Acidic side chains and oily ones lie side by side on the helices that form this site on an Actinomycetes cold-shock protein. A binder, here an antibody Fv, has to cover nonpolar surface while compensating any charged groups it cuts off from water. All structures and binding effects described here are computed, and none is measured in a laboratory.

Target: MPTGRVKWYDVEKGFGFLSQDEGEDVYVRSSALPKGVEALKPGQRVEFGMAAGRRGPQALSLKLLEPPPSVRGGQARKEPAAHPRQAPDDLHGMIEDMITLLEAKVQPDLRRGKYPDRKTAQRIAEVVRGVARELDQ

Starting Fv: VH: QVQLVQSGAEVKKPGSSVKVSCKASGYTFTDYAMSWVRQAPGQGLEWIGGIRPDTGSTNYNAKFQGRVTITVDKSTTTAYMELSSLRSEDTAVYFCARGRSNYKRDNELVWGQGTTVTVSS VL: DIQMTQSPSSLSASVGDRVTITCKASQSVIFLVAWYQQKPGKAPKFLIYAAMGSASGVPDRFSGSGSGTDFTLTISSLQPEDFATYFCQQWRNGRWTFGQGTKLEIK

This is the structural model for those sequences.
Amino acid sequence: MPTGRVKWYDVEKGFGFLSQDEGEDVYVRSSALPKGVEALKPGQRVEFGMAAGRRGPQALSLKLLEPPPSVRGGQARKEPAAHPRQAPDDLHGMIEDMITLLEAKVQPDLRRGKYPDRKTAQRIAEVVRGVARELDQ
Amino acid sequence: QVQLVQSGAEVKKPGSSVKVSCKASGYTFTDYAMSWVRQAPGQGLEWIGGIRPDTGSTNYNAKFQGRVTITVDKSTTTAYMELSSLRSEDTAVYFCARGRSNYKRDNELVWGQGTTVTVSS
Amino acid sequence: DIQMTQSPSSLSASVGDRVTITCKASQSVIFLVAWYQQKPGKAPKFLIYAAMGSASGVPDRFSGSGSGTDFTLTISSLQPEDFATYFCQQWRNGRWTFGQGTKLEIK
């Protein structure tokens, strides 16, 4: 499913635009909003279906991926996951590092019928979990 | 085998431009990103930006946006960094650095020898 | 961009000492941290990848640890050739930032 952010939304006119993580801006009408949602605010992260429209791509079945930004006096900081998913280059580099660590620090011990020491295993597990979280986004 | 050889030292006047070259050898040039980093005297390392030689796509540190242009020449396997509107604070050693591959399993970062750029009136 | 705050700025130590250098990211960089050694007049030398992995040819006395925002480089028994400046670097989101460096000097 495409994801992106609300670029702007006009409640009175009942439409707005989304910016995609990759691709052109996507038109959104009030009819695509989730139940109980009457407006979108700039910067909200969304997941949506997409169809071709006469004026370019149009959003269908919008889901809000997190609450509207709100904080004491106006605005919450988004989590690090609010960054656009990086181009495959970052994930490629992370996976390369994970494979290199596994080959250098785990596989030799396993070939000898041994586990790596606990500190090394815990540190490598952190790397593996980091990759898993990026894949799961 | 992998080598990045940079052009020689430059002395420049404020307001002028400098173009530093970085000749790559010993690997498939279009498989790896190329980045530029500088180091002012007595200071730390500062990333300027980078380029993917296969696509020509660039990414710049916002601090340098509008003054820097990073390009490549695939036929000579050479990367270039041009910095315009030079000021005295641009005096630094400029390094090219081969980034990670987009096509091969290789996490080694390789650095050029550095090019000293001095900006003085 | 993500800031990397390195400490200490300089450190005096003797051959044989155990040395620890720290780096703190302003936001999570997961494990996307490398460490470099730089001697005067030379390009940085790659030491550590993925916060903990040793680069090729790096002596066992160099080790790295950490994840998220807090990272350390440890030299377990300092040798004469280890007197240099050390940098951490993050590369999350394809944008690099470096710590300001730690100059390691002979006592």

HC and LC mark the binder's heavy and light chains, each numbered sequentially rather than by an antibody scheme. Residues without a chain label belong to the target.

The variant with HC R105H and LC Y49N has about the same predicted affinity as the start. In CDR-H3, HC R105 lies against E96 and I99 and forms a salt bridge with E103, whereas histidine rests on T100. Framework residue LC Y49 covers D97, T100 and L101, while asparagine finds no lasting partner. The pose shifts and hydrogen bonds to H92 and D97 disappear, so the contacts do not explain the even result. The start remains the running best.

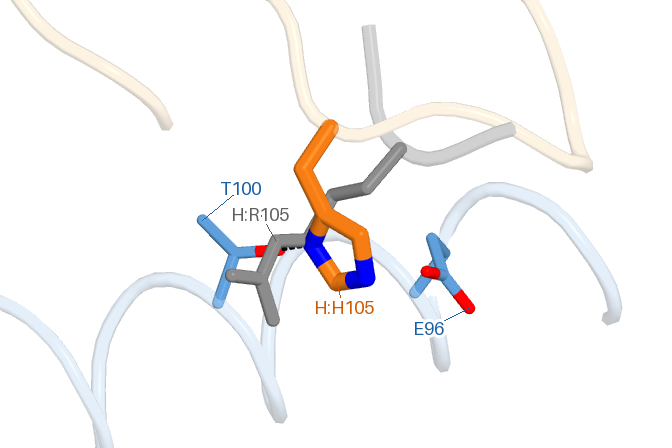
HC R105H near E96 and T100, with the old binder overlaid on the new pose, the old side chain gray, the new one orange and target residues blue. Here and below, any dashes link polar atoms that lie close in one sampled model; the text counts only contacts that most of the models share.

Bottom line on HC N102Y: improved predicted binding. This CDR-H3 asparagine only grazes D89 and H92, but tyrosine settles against D89. Nearby, HC R100 gains packing and a hydrogen bond to the G93 backbone, though HC S101 and LC N93 lose their backbone hydrogen bonds. The broad ring may help seat the loop on the helix. The swap is carried forward.

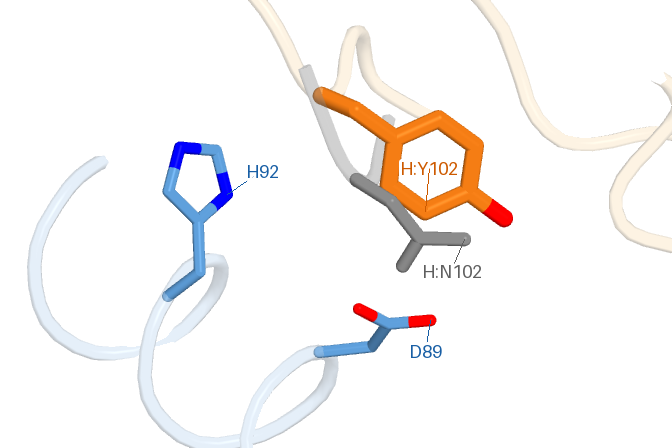
HC N102Y beside D89 and H92.

For LC G94V, modelled affinity is lower than the running best's. The CDR-L3 glycine hydrogen-bonds to D90 through its backbone. Valine hardly reaches that residue, and LC W91 loses its packing against G93 and M94. A branched side chain may disturb the loop's shape, and glycine stays.

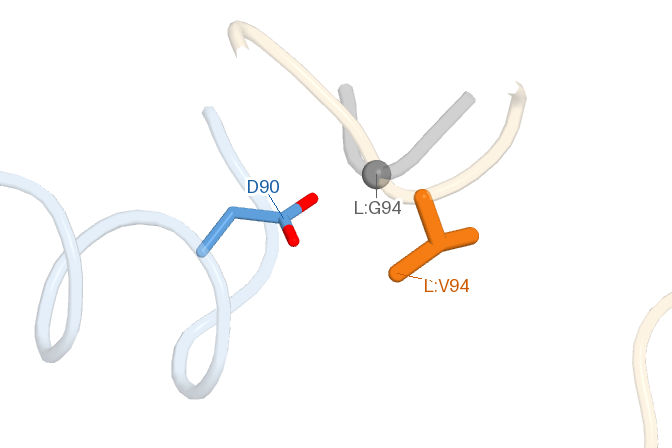
LC G94V beside D90.

The LC G94Q variant's predicted affinity decreases. Glutamine keeps the backbone bond to D90 and leans on A87 and D90, while HC R100 loses its hydrogen bond to G93. Keeping the D90 bond is evidently not enough. Both replacements fit the idea that this position benefits from glycine's small size or backbone freedom.

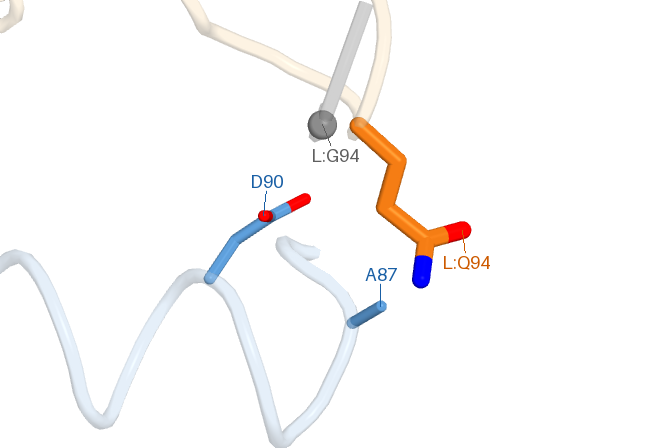
LC G94Q with A87 and D90.

With LC G53L, computed binding improves. Glycine in CDR-L2 scarcely meets L101, whereas leucine covers T100 and L101, taking over from LC Y49. LC F31 also gains contact with D97, M98 and L101, while LC M52 leaves I124. Fuller burial of this largely nonpolar patch is the likely benefit. The swap joins the running best.

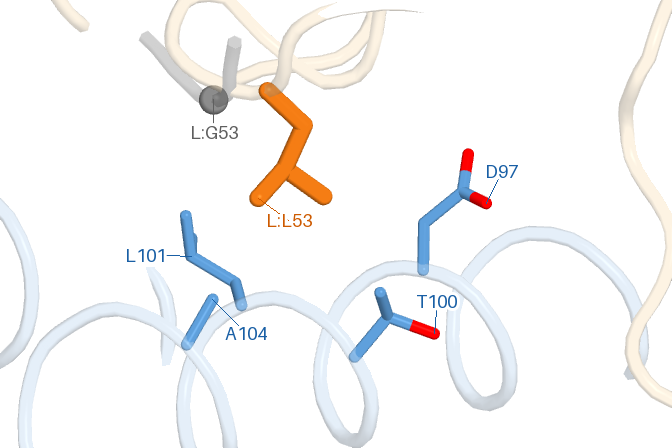
LC G53L among D97, T100, L101 and A104.

For LC L53N, expected affinity is far lower than the running best's. Leucine sits on T100 and L101, but the asparagine variant cannot be placed reliably on the target, leaving no new contacts to interpret. A polar amide plausibly suits this patch poorly. Leucine is retained.

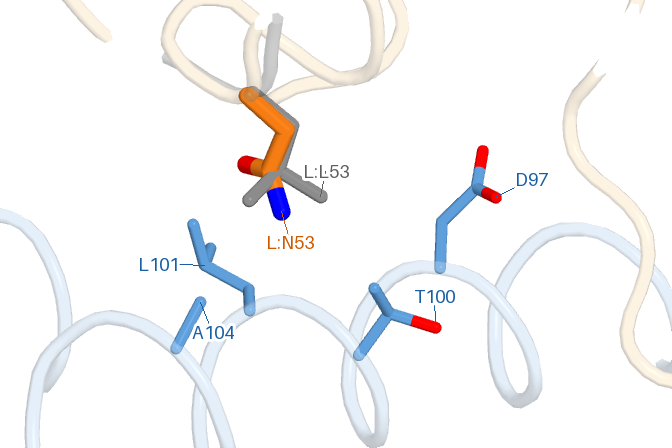
LC L53N overlaid on the earlier design's pose, with D97, T100, L101 and A104.

The LC N93E variant's predicted affinity is essentially maintained. The CDR-L3 asparagine brushes Q86 and D90, while glutamate rests on P84 and makes a backbone hydrogen bond to Q86. These contacts at the edge of the site appear to add little, and the swap is not kept.

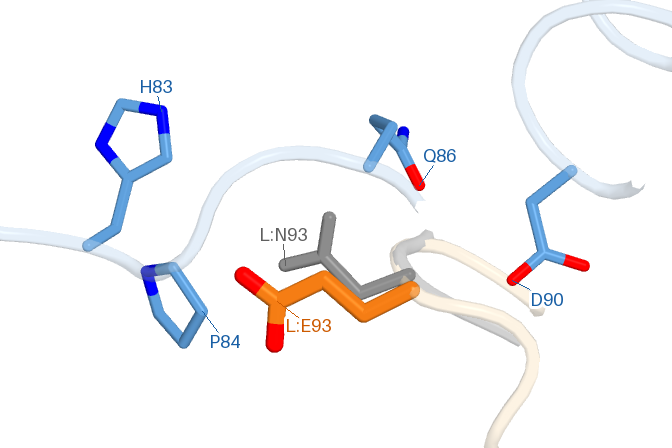
LC N93E with H83, P84, Q86 and D90.

Bottom line on LC W91Y with LC N93G: improved modelled binding. In CDR-L3, tryptophan's packing against D90, G93 and M94 gives way to a hydrogen bond from tyrosine to D97. LC G93, like the asparagine before it, only skims Q86 and D90. Another partner for the carboxylate could help, as could a more pliable loop, but neither swap is tested alone. Both are carried forward.

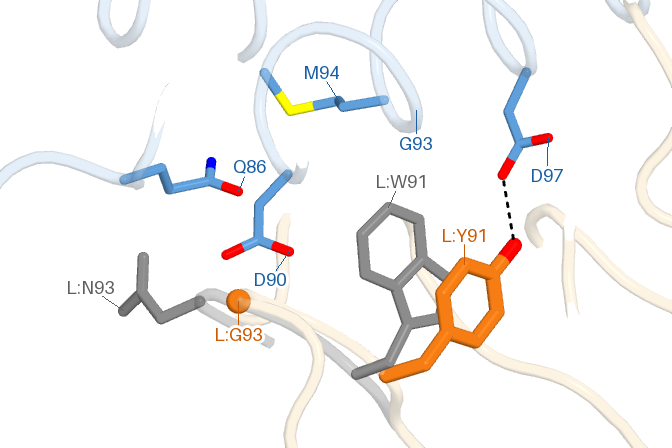
LC W91Y and LC N93G with target residues Q86, D90, G93, M94 and D97.

For HC R100I, predicted affinity falls far below the running best's. The CDR-H3 arginine forms a salt bridge with D97, lies against G93 and hydrogen-bonds to its backbone. Isoleucine holds no stable contact, and the bond from HC N107 to D97 goes too. Arginine's reach and positive charge probably both matter, and it stays.

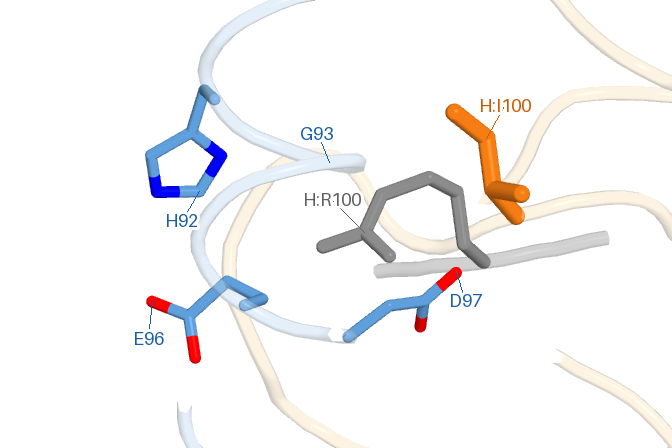
HC R100I with H92, G93, E96 and D97.

The HC R52I variant's computed affinity decreases sharply. Arginine in CDR-H2 makes a salt bridge with D89, which isoleucine hardly touches, and the pose shifts. The charge pair seems to anchor the heavy chain on this part of the helix, so the running best is unchanged.

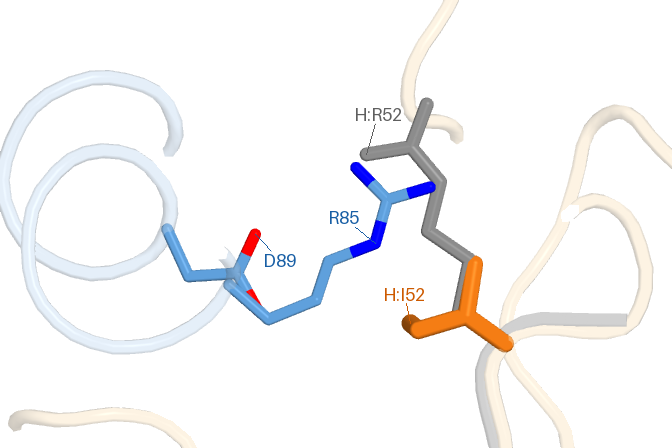
HC R52I near R85 and D89, with the old binder overlaid on the new pose.

With LC F31N, predicted binding is much poorer. The CDR-L1 phenylalanine nestles among M94, D97, M98, L101, V127 and V131, of which asparagine retains only V127. LC I30 moves from E134 to M94 and V127, and LC M52 leaves R123. A small polar side chain presumably leaves this hydrophobic pocket underfilled. The swap is dropped.

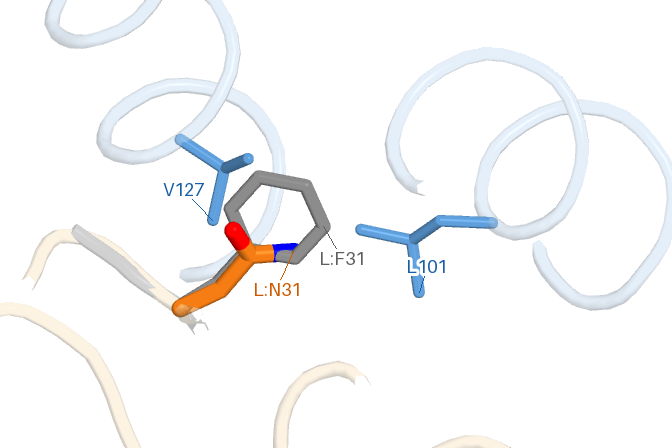
LC F31N near L101 and V127, with the old binder overlaid on the new pose.

For LC Q27Y, modelled affinity is similar to the running best's. Glutamine in CDR-L1 makes glancing contact with H83, and tyrosine lies against it. H83 is in a target loop, where extra packing may be worth little. Glutamine stays.

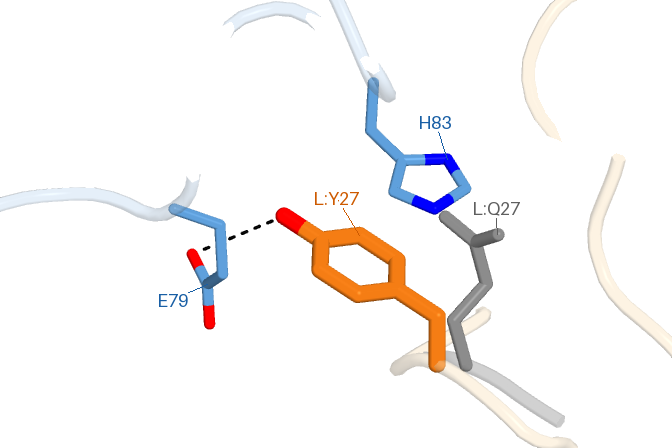
LC Q27Y with E79 and H83.

The LC F31I variant's predicted affinity decreases greatly. Of the ring's partners, isoleucine keeps just V127. Neighbouring contacts rearrange, and HC N107 loses its hydrogen bond to D97. Since isoleucine is also oily, the pocket seems to require size and flat shape as well as hydrophobicity. Phenylalanine remains.

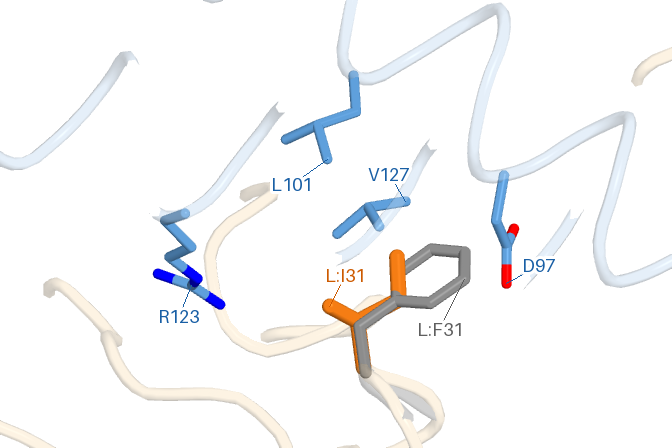
LC F31I with D97, L101, R123 and V127, the old binder overlaid on the new pose.

Bottom line on LC F31H: poorer predicted binding, though the loss is smaller than with asparagine or isoleucine. Histidine preserves packing against M94, D97, L101 and V127 and hydrogen-bonds to the M94 backbone, but misses M98 and V131. Its smaller, more polar ring appears to be only a partial substitute, and it is not kept.

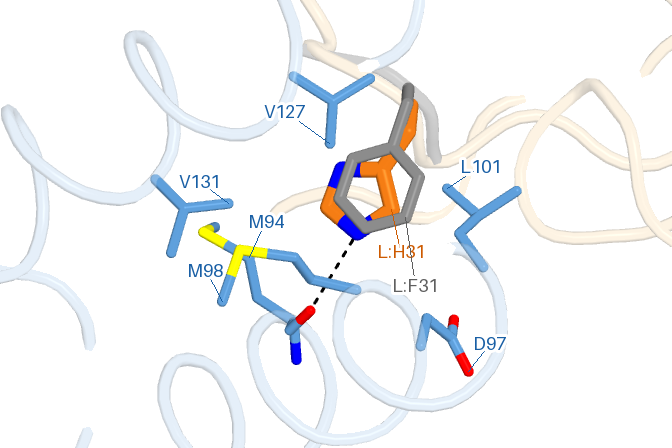
LC F31H with M94, D97, M98, L101, V127 and V131, the old binder overlaid on the new pose.

For LC I30K, expected affinity is lower than the running best's. The CDR-L1 isoleucine rests on G130 and E134, while lysine contacts M94 and E134 and forms a salt bridge with the latter. That bridge may not repay the cost of dehydrating and immobilising lysine. Isoleucine stays.

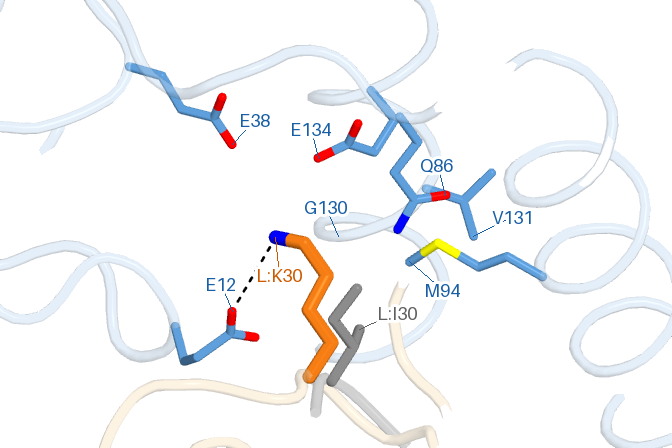
LC I30K with nearby residues including M94, G130, V131 and E134.

The best design overall carries HC N102Y, LC G53L, LC W91Y and LC N93G. It is predicted to bind far better than the start, with a confidently modelled interface.

Final Fv: VH: QVQLVQSGAEVKKPGSSVKVSCKASGYTFTDYAMSWVRQAPGQGLEWIGGIRPDTGSTNYNAKFQGRVTITVDKSTTTAYMELSSLRSEDTAVYFCARGRSYYKRDNELVWGQGTTVTVSS VL: DIQMTQSPSSLSASVGDRVTITCKASQSVIFLVAWYQQKPGKAPKFLIYAAMLSASGVPDRFSGSGSGTDFTLTISSLQPEDFATYFCQQYRGGRWTFGQGTKLEIK

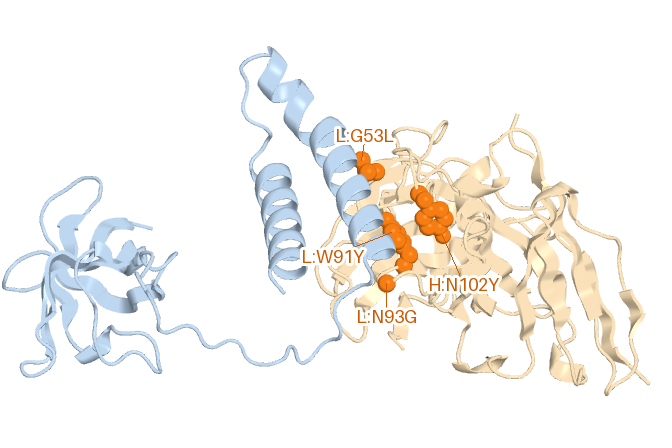
The whole final complex, with the target pale blue, the binder pale orange and side chains that differ from the start shown as orange spheres.

On the acidic part of this site, the predictions favor long, positive side chains: HC R52 facing D89 and HC R100 facing D97. HC Y102 adds a ring against D89, while HC N107 and LC Y91 give D97 hydrogen-bond partners, the latter supported only in combination with LC G93. On the nonpolar part, they favor a large, flat hydrophobic ring at LC F31, between M94, M98, L101, V127 and V131, and an aliphatic side chain at LC L53 over T100 and L101. LC I30 fares better than lysine, and LC G94 is best left without a side chain beside D90.

The predictions argue against trading either anchoring arginine for a short hydrophobe, shrinking LC F31, or making LC F31 or LC L53 polar. Extra contacts around H83 to Q86 bring no clear predicted gain, and a new salt bridge or hydrogen bond does not by itself make a better design.